# Designing an antibody against a phage terminase-like protein

The target is a phage terminase large subunit-like protein from Sphingomonas, possibly just one domain of it.

Target sequence: MLTGDDAIARIKLCTATGGQVLGVDGIEIAAEGHVGRLDLILDLSARAITPEAAGQEAIGFVGAHAADNILFDVVTGHPEDVA

The site is largely helical, with some adjoining loop. The binder is an antibody Fv with a heavy chain (HC) and a light chain (LC), each numbered sequentially. Residues without a chain label belong to the target.

Starting design: VH: QVQLQQSGPELVRPGVSVKISCKGSGYTFNDGLIHWVKQSHAKSLEWIGVFYPPDGNTNYNQKFKGRATMTVDKSSSTAYMELARLTSEDSAIYYCARTTVENYILSAMDYWGQGTSVTVSS VL: DIVLTQSPASLAVSLGQRATISCRASESLSVLNNNYLNWFQQKPGQPPKLLISAASNLESGVPARFIGSGSGTDFSLNIHPVEEDDTAMYFCQQDLLNPATFGGGTKLEIK

Predicted structure:
Amino acid sequence: MLTGDDAIARIKLCTATGGQVLGVDGIEIAAEGHVGRLDLILDLSARAITPEAAGQEAIGFVGAHAADNILFDVVTGHPEDVA
Amino acid sequence: QVQLQQSGPELVRPGVSVKISCKGSGYTFNDGLIHWVKQSHAKSLEWIGVFYPPDGNTNYNQKFKGRATMTVDKSSSTAYMELARLTSEDSAIYYCARTTVENYILSAMDYWGQGTSVTVSS
Amino acid sequence: DIVLTQSPASLAVSLGQRATISCRASESLSVLNNNYLNWFQQKPGQPPKLLISAASNLESGVPARFIGSGSGTDFSLNIHPVEEDDTAMYFCQQDLLNPATFGGGTKLEIK
Repeated sequence: MLTGDDAIARIKLCTATGGQVLGVDGIEIAAEGHVGRLDLILDLSARAITPEAAGQEAIGFVGAHAADNILFDVVTGHPEDVA
Repeated sequence: QVQLQQSGPELVRPGVSVKISCKGSGYTFNDGLIHWVKQSHAKSLEWIGVFYPPDGNTNYNQKFKGRATMTVDKSSSTAYMELARLTSEDSAIYYCARTTVENYILSAMDYWGQGTSVTVSS
Repeated sequence: DIVLTQSPASLAVSLGQRATISCRASESLSVLNNNYLNWFQQKPGQPPKLLISAASNLESGVPARFIGSGSGTDFSLNIHPVEEDDTAMYFCQQDLLNPATFGGGTKLEIK
């Protein structure tokens, strides 16, 4: 699980090296532990998009939702695994 | 102390391939990525692609995909870029450049090779 | 692809004066607190040399008279005071999204 800045760095490294971002999940830091947020799920795994387009959407998602109490889980794969 | 040393000038006919080398020294070669950049006359710069030595992953500019092939020989810390089916529009200076990765953060292209001139003439 | 538009294409500046080079991006290069815009200097017969990363971070060994600024889609490189050694081409470059792209360049001459 990553801060917003660390998630952006991870997404950029993934796309720079030809990897496919499959999704990004936002996770809230709460008193009883880490809580998944249903409103903070980006699922790109079923979409026929380029690695670059997936990276752009993932970067935008993290940029829009980053906060002190939000962590991100970035899911990656290779383009052939997406099909 | 970081150096990227490229192979010498190439003069070739249209339709052939050229393979350019880029030898890295003064740093741990696997700690970063090797980029290739074309500079045509009129000084415009175009990114060709990048190679990540640890796992061999690549990303190509679509303009060059299918014609450019990037490889690495880790044992000699040398990157290669082969450009196929050359035309006069491929006459340019070709650079390698590195970015480093620390804690998953990519740097800017901080060190460049001296450039390799490729001239395609009929 | 993110298009970077530099202006002016060339400028001549008197020794000791200020040179200002502009770079405009077709899309924002800012995400959170980071700006993914770099500046390069290229003298005749040499490779590009990195001057500034992340819009404003001065690279080691680069004189403090080079000042990068801006965010979003608008960035600038200021050189003050301009010295004779500054005669070169200057390029902005984005590294937010692949393919990495460069501005068209600005030729600086000392008159």

Nothing here was measured: all structures and effects are computed predictions. Each step is compared with the baseline, the best design up to that point.

At the start, HC Val101, Tyr104 and Leu106 gather around Leu13, while HC Tyr52 and Asn57 lie against Thr17. LC Val31 touches Ile8 and Ile59, and LC Tyr36 and Asp95 meet Lys12.

## Step 1: HC Y104S/L106Y

What happens when HC CDR3 loses one aromatic ring and gains another? The predicted effect is strongly negative, and the baseline stays. HC Tyr104 covers Arg10 and Leu13, and HC Leu106 also touches Leu13. The variant cannot be placed reliably. Serine may leave a gap or tyrosine may crowd the patch, but the pair does not separate these possibilities.

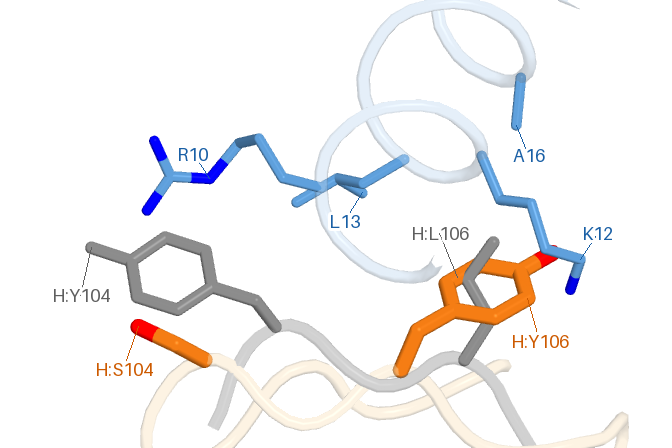
HC Y104S/L106Y is shown near Arg10, Lys12, Leu13 and Ala16, with old side chains gray, new ones orange and target residues blue. The close-ups each come from a single predicted structure, whose polar contacts are dashed; a bond that most other predictions lack is treated as absent in the text.

## Step 2: HC L106A, LC L96N

How does the design respond to replacing two leucines? It scores about level with the baseline and is not kept. HC Ala106 hardly reaches Leu13, though HC Leu33 now does. LC Asn96 trades contact with Ile59 for hydrogen bonds to Lys12. The new interactions may offset the lost hydrophobic contact.

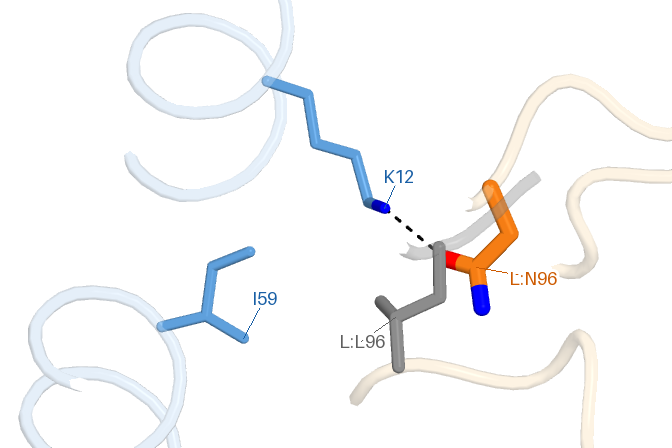
LC L96N is shown with Lys12 and Ile59.

## Step 3: HC Y52R/T58Q

What do arginine and glutamine do in HC CDR2? They are predicted to boost binding, and this becomes the baseline. HC Arg52 rests against Thr17, as the tyrosine did. HC Thr58 only grazed Thr17 and Gly18, whereas HC Gln58 makes a backbone-to-backbone hydrogen bond with Thr17. That bond may help, although this step alone cannot credit either change.

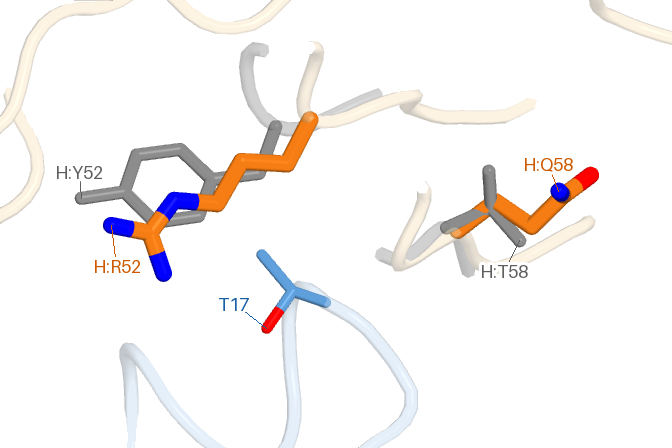
HC Y52R/T58Q is shown beside Thr17.

## Step 4: LC L96R

What if LC position 96 carries a positive charge? The design scores far below the baseline and is dropped. LC Leu96 sits lightly against Lys12 and Ile59, and with arginine no dependable pose emerges. A long cation beside Lys12 plausibly brings repulsion and crowding that the smaller, neutral asparagine avoided.

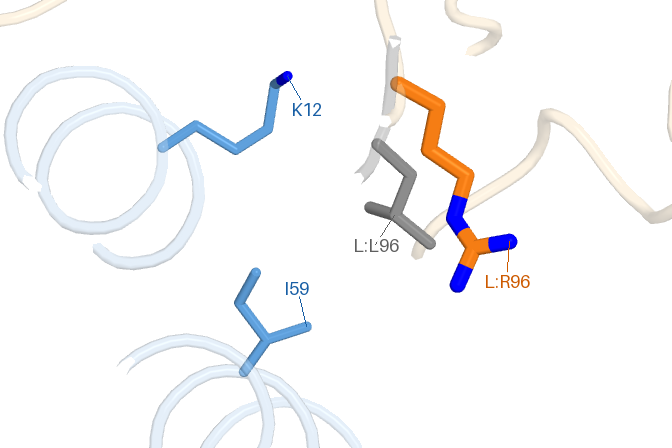
LC L96R is shown with Lys12 and Ile59.

## Step 5: HC L33A, LC N33G

What comes of trimming two residues with only marginal contacts? Binding is predicted to diminish sharply, so neither change is kept. HC Leu33 merely brushes Thr17, and LC Asn33 brushes Asp5, yet the variant has no trustworthy pose. These contacts do not explain the loss; either residue might instead support its loop's shape.

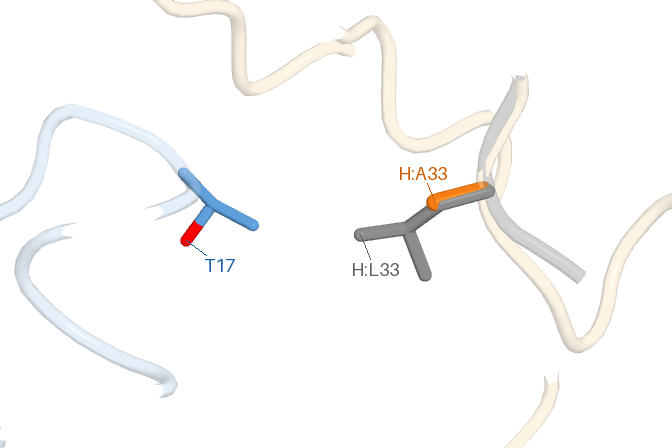
HC L33A is shown near Thr17, with the variant laid onto the baseline's pose.

## Step 6: HC Y104F, LC V31A

How does removing a hydroxyl and shortening a valine play out? The modelled interaction gets much weaker, and the baseline stands. The model no longer settles on a pose. Phenylalanine retains the ring that lay on Arg10 and Leu13, while alanine lacks the methyl branches that reached Ile8 and Ile59. Chemistry makes alanine the likelier cause, but it is not tested alone.

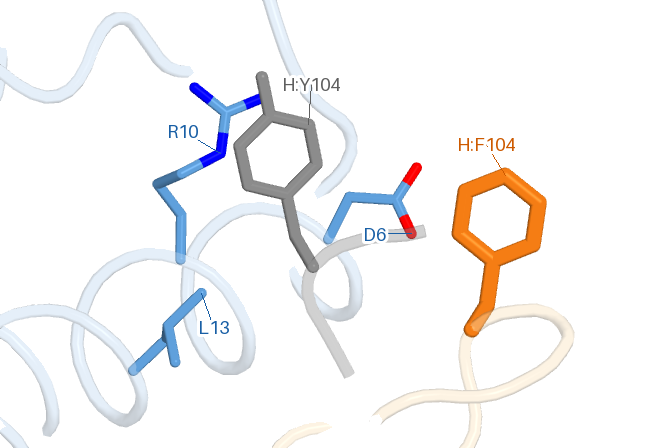
HC Y104F is shown near Asp6, Arg10 and Leu13, with the variant laid onto the baseline's pose.

## Step 7: LC V31I

What does one extra carbon do at LC position 31? This variant is predicted to bind more weakly and is set aside. Isoleucine touches Ile8 and Ile59 just as valine does, and LC Leu32 gains contact with Ile8. No lost contact accounts for the result, though the space may be too tight for the larger side chain.

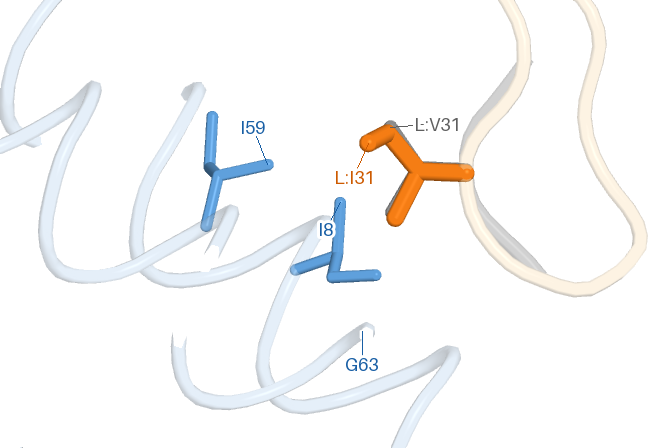
LC V31I is shown among Ile8, Ile59 and Gly63.

## Step 8: HC Q58T

What follows from restoring threonine at HC position 58? The predicted effect is large and negative, so glutamine stays. The backbone hydrogen bond to Thr17 gives way to a glancing contact with Thr17 and Gly18. This isolates glutamine's value alongside HC Arg52. Since the bond uses main-chain atoms, the side chain probably acts by influencing backbone position.

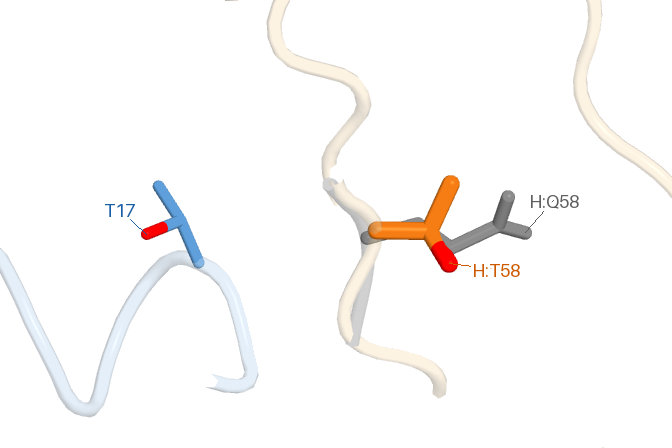
HC Q58T is shown beside Thr17.

## Step 9: LC V31T/Y36D

How do a hydroxyl and an acid fare near Lys12? Predicted binding is essentially unchanged, and the baseline remains. LC Thr31, similar in shape to valine, keeps Ile8 and Ile59 and adds a hydrogen bond to Lys12. LC Asp36 replaces the ring's contact with Ile8 and Lys12 with a salt bridge to Lys12. However, LC Asn34 loses its hydrogen bond to Asp5, and LC Asp95 its backbone bond to Lys12, so gains and losses may cancel.

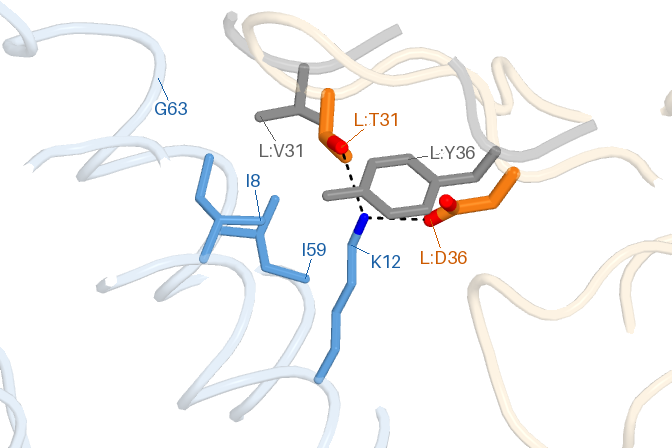
LC V31T/Y36D is shown with Ile8, Lys12, Ile59 and Gly63.

## Step 10: HC N59S, LC N98R

What is the effect of exchanging two hydrogen-bonding asparagines? The modelled interaction gets weaker, and the pair is discarded. HC Asn59 bonds to Glu52 and the Thr15 backbone, and LC Asn98 to the Ala16 backbone. The variant docks differently: HC Ser59 skims Ala66, Ala67 and Asp68, while LC Arg98 bonds to Asp5, Gly63 and Ala66. One or both asparagines probably help fix the original orientation.

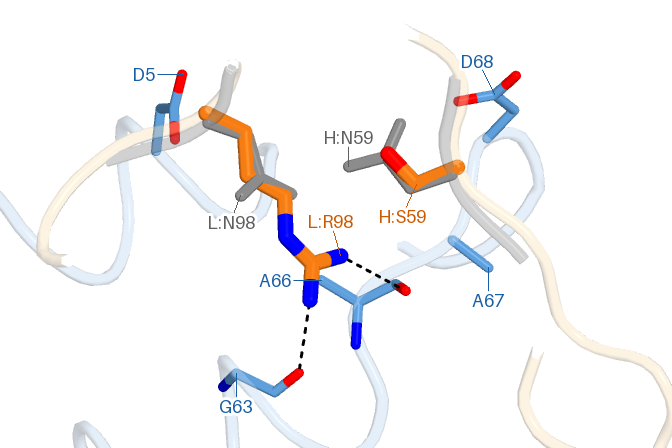
HC N59S and LC N98R are shown with Asp5, Gly63, Ala66, Ala67 and Asp68, with the old binder laid onto the new pose.

## Step 11: HC Y104F

What does phenylalanine at HC position 104 do by itself? The predicted effect is neutral, and tyrosine is retained. The ring still covers Arg10 and Leu13, so the hydroxyl appears dispensable. This points to LC V31A, alone or in combination, as the source of the loss in step 6.

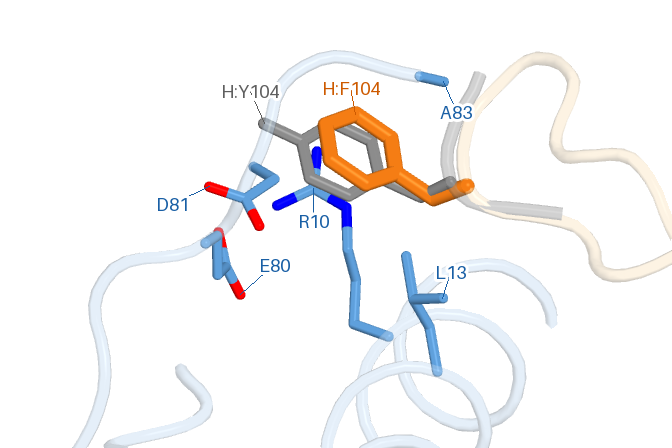
HC Y104F is shown with Arg10, Leu13, Glu80, Asp81 and Ala83.

## Step 12: LC L32V

What happens with a shorter hydrophobic residue at LC position 32? The design is predicted to bind more tightly and becomes the baseline. Valine keeps leucine's contacts with Gly4, Asp5 and Ala66 but gives up Gly63. Neighboring LC Asn33 gains a backbone hydrogen bond to Asp5, and LC Leu96 settles against Ile59. The compact side chain may let the loop sit closer to the helix.

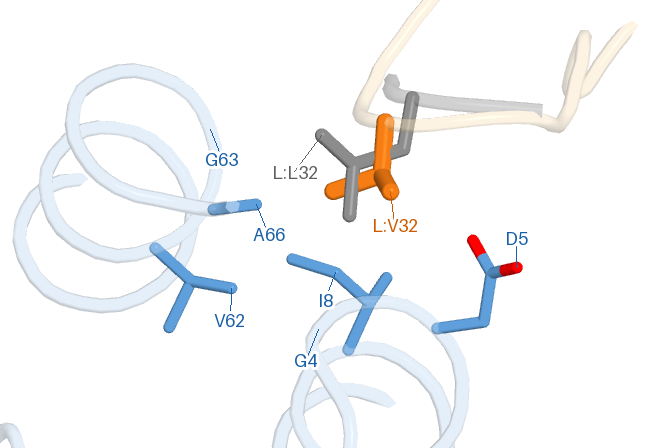
LC L32V is shown with Gly4, Asp5, Ile8, Val62, Gly63 and Ala66.

## Step 13: HC I105S, LC Y36F

What if one hydroxyl is introduced and another removed? Modelled binding holds about steady, and neither change is carried forward. HC position 105 scarcely meets Ala9 as either isoleucine or serine. LC Phe36 lies against Ile8 and Lys12 as tyrosine did, suggesting that the ring supplies this contact.

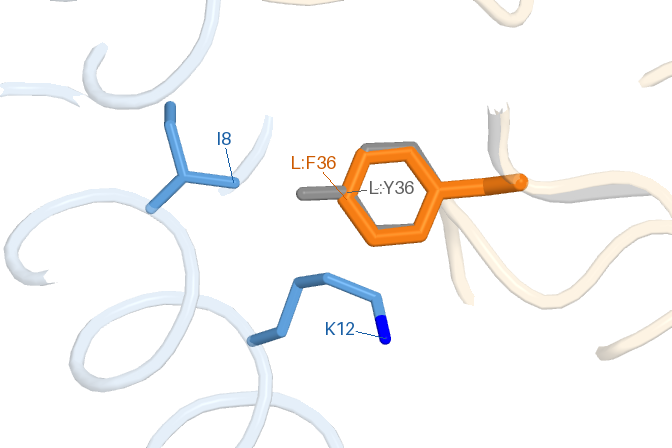
LC Y36F is shown against Ile8 and Lys12.

## Step 14: HC R52L, LC L97Y

How do leucine in HC CDR2 and tyrosine in LC CDR3 work together? The predicted effect is positive, giving a new baseline. HC Leu52 keeps the contact with Thr17, while LC Tyr97 reaches Ile59 as well as the Gln56 that leucine touched. HC Leu106 regains Leu13, and HC Asn59 bonds to the Ala16 backbone while releasing Glu52. HC Gln58 loses its bond to Thr17, so that bond is not essential here. Broader hydrophobic contact may explain the gain, but neither change is isolated.

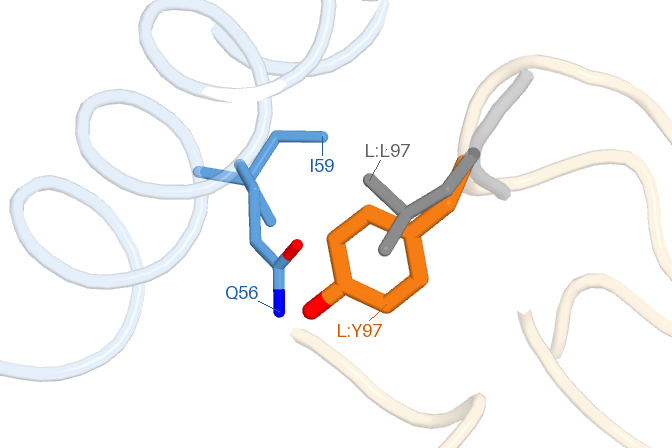
LC L97Y is shown with Gln56 and Ile59.

## Step 15: LC V31M/N33Y

What do two larger side chains do in LC CDR1? They are predicted to diminish binding greatly and are not adopted. LC Met31 still touches Ile8 and Ile59. LC Tyr33 keeps the backbone bond to Asp5 but loses asparagine's side-chain bond, and LC Asn34 also loses its bond to Asp5. Crowding, the thinner hydrogen-bond network or both may be responsible.

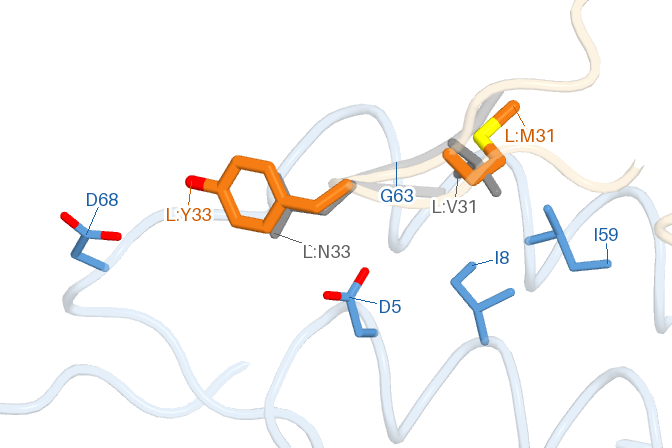
LC V31M/N33Y is shown with Asp5, Ile8, Ile59, Gly63 and Asp68.

## The final design

The best design comes from step 14 and carries HC Y52L/T58Q and LC L32V/L97Y. It scores far above the start, with a confidently predicted interface.

Final design: VH: QVQLQQSGPELVRPGVSVKISCKGSGYTFNDGLIHWVKQSHAKSLEWIGVFLPPDGNQNYNQKFKGRATMTVDKSSSTAYMELARLTSEDSAIYYCARTTVENYILSAMDYWGQGTSVTVSS VL: DIVLTQSPASLAVSLGQRATISCRASESLSVVNNNYLNWFQQKPGQPPKLLISAASNLESGVPARFIGSGSGTDFSLNIHPVEEDDTAMYFCQQDLYNPATFGGGTKLEIK

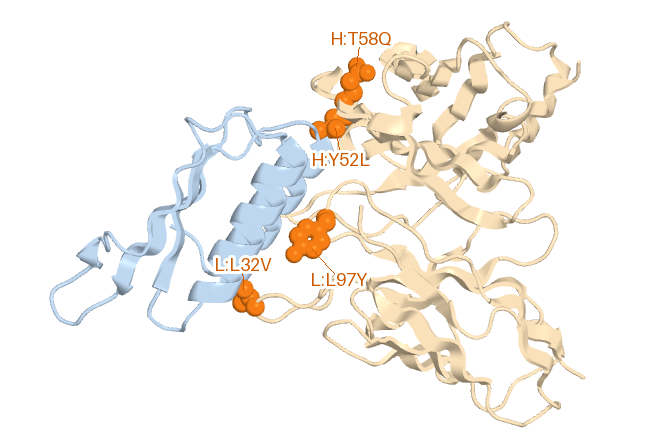
The final complex is shown with the target pale blue, the binder pale orange and side chains that differ from the start as orange spheres.

## What this target wants from a binder

The predictions favor compact, branched side chains in LC CDR1: valine at LC 31 against Ile8 and Ile59, and valine at LC 32 against Gly4, Asp5 and Ala66. Beside them, LC Asn33 and Asn34 hydrogen-bond to Asp5. Lys12 suits the acid of LC Asp95 and a ring at LC 36, while LC Tyr97 spans Gln56 and Ile59.

Around Leu13, the favored arrangement is an aromatic ring at HC 104, flanked by HC Val101 and Leu106. HC Leu52 covers Thr17, and glutamine is preferred to threonine at HC 58, at least alongside HC Arg52. HC Asn59 and LC Asn98 provide polar contacts around Thr15, Ala16 and Glu52.

The predictions argue against arginine at LC 96 and against enlarging LC 31, where shrinking to alanine is also suspect. With less certainty about the individual changes, they also discourage removing the HC 104 ring, trimming HC Leu33 together with LC Asn33, or replacing HC Asn59 and LC Asn98 together.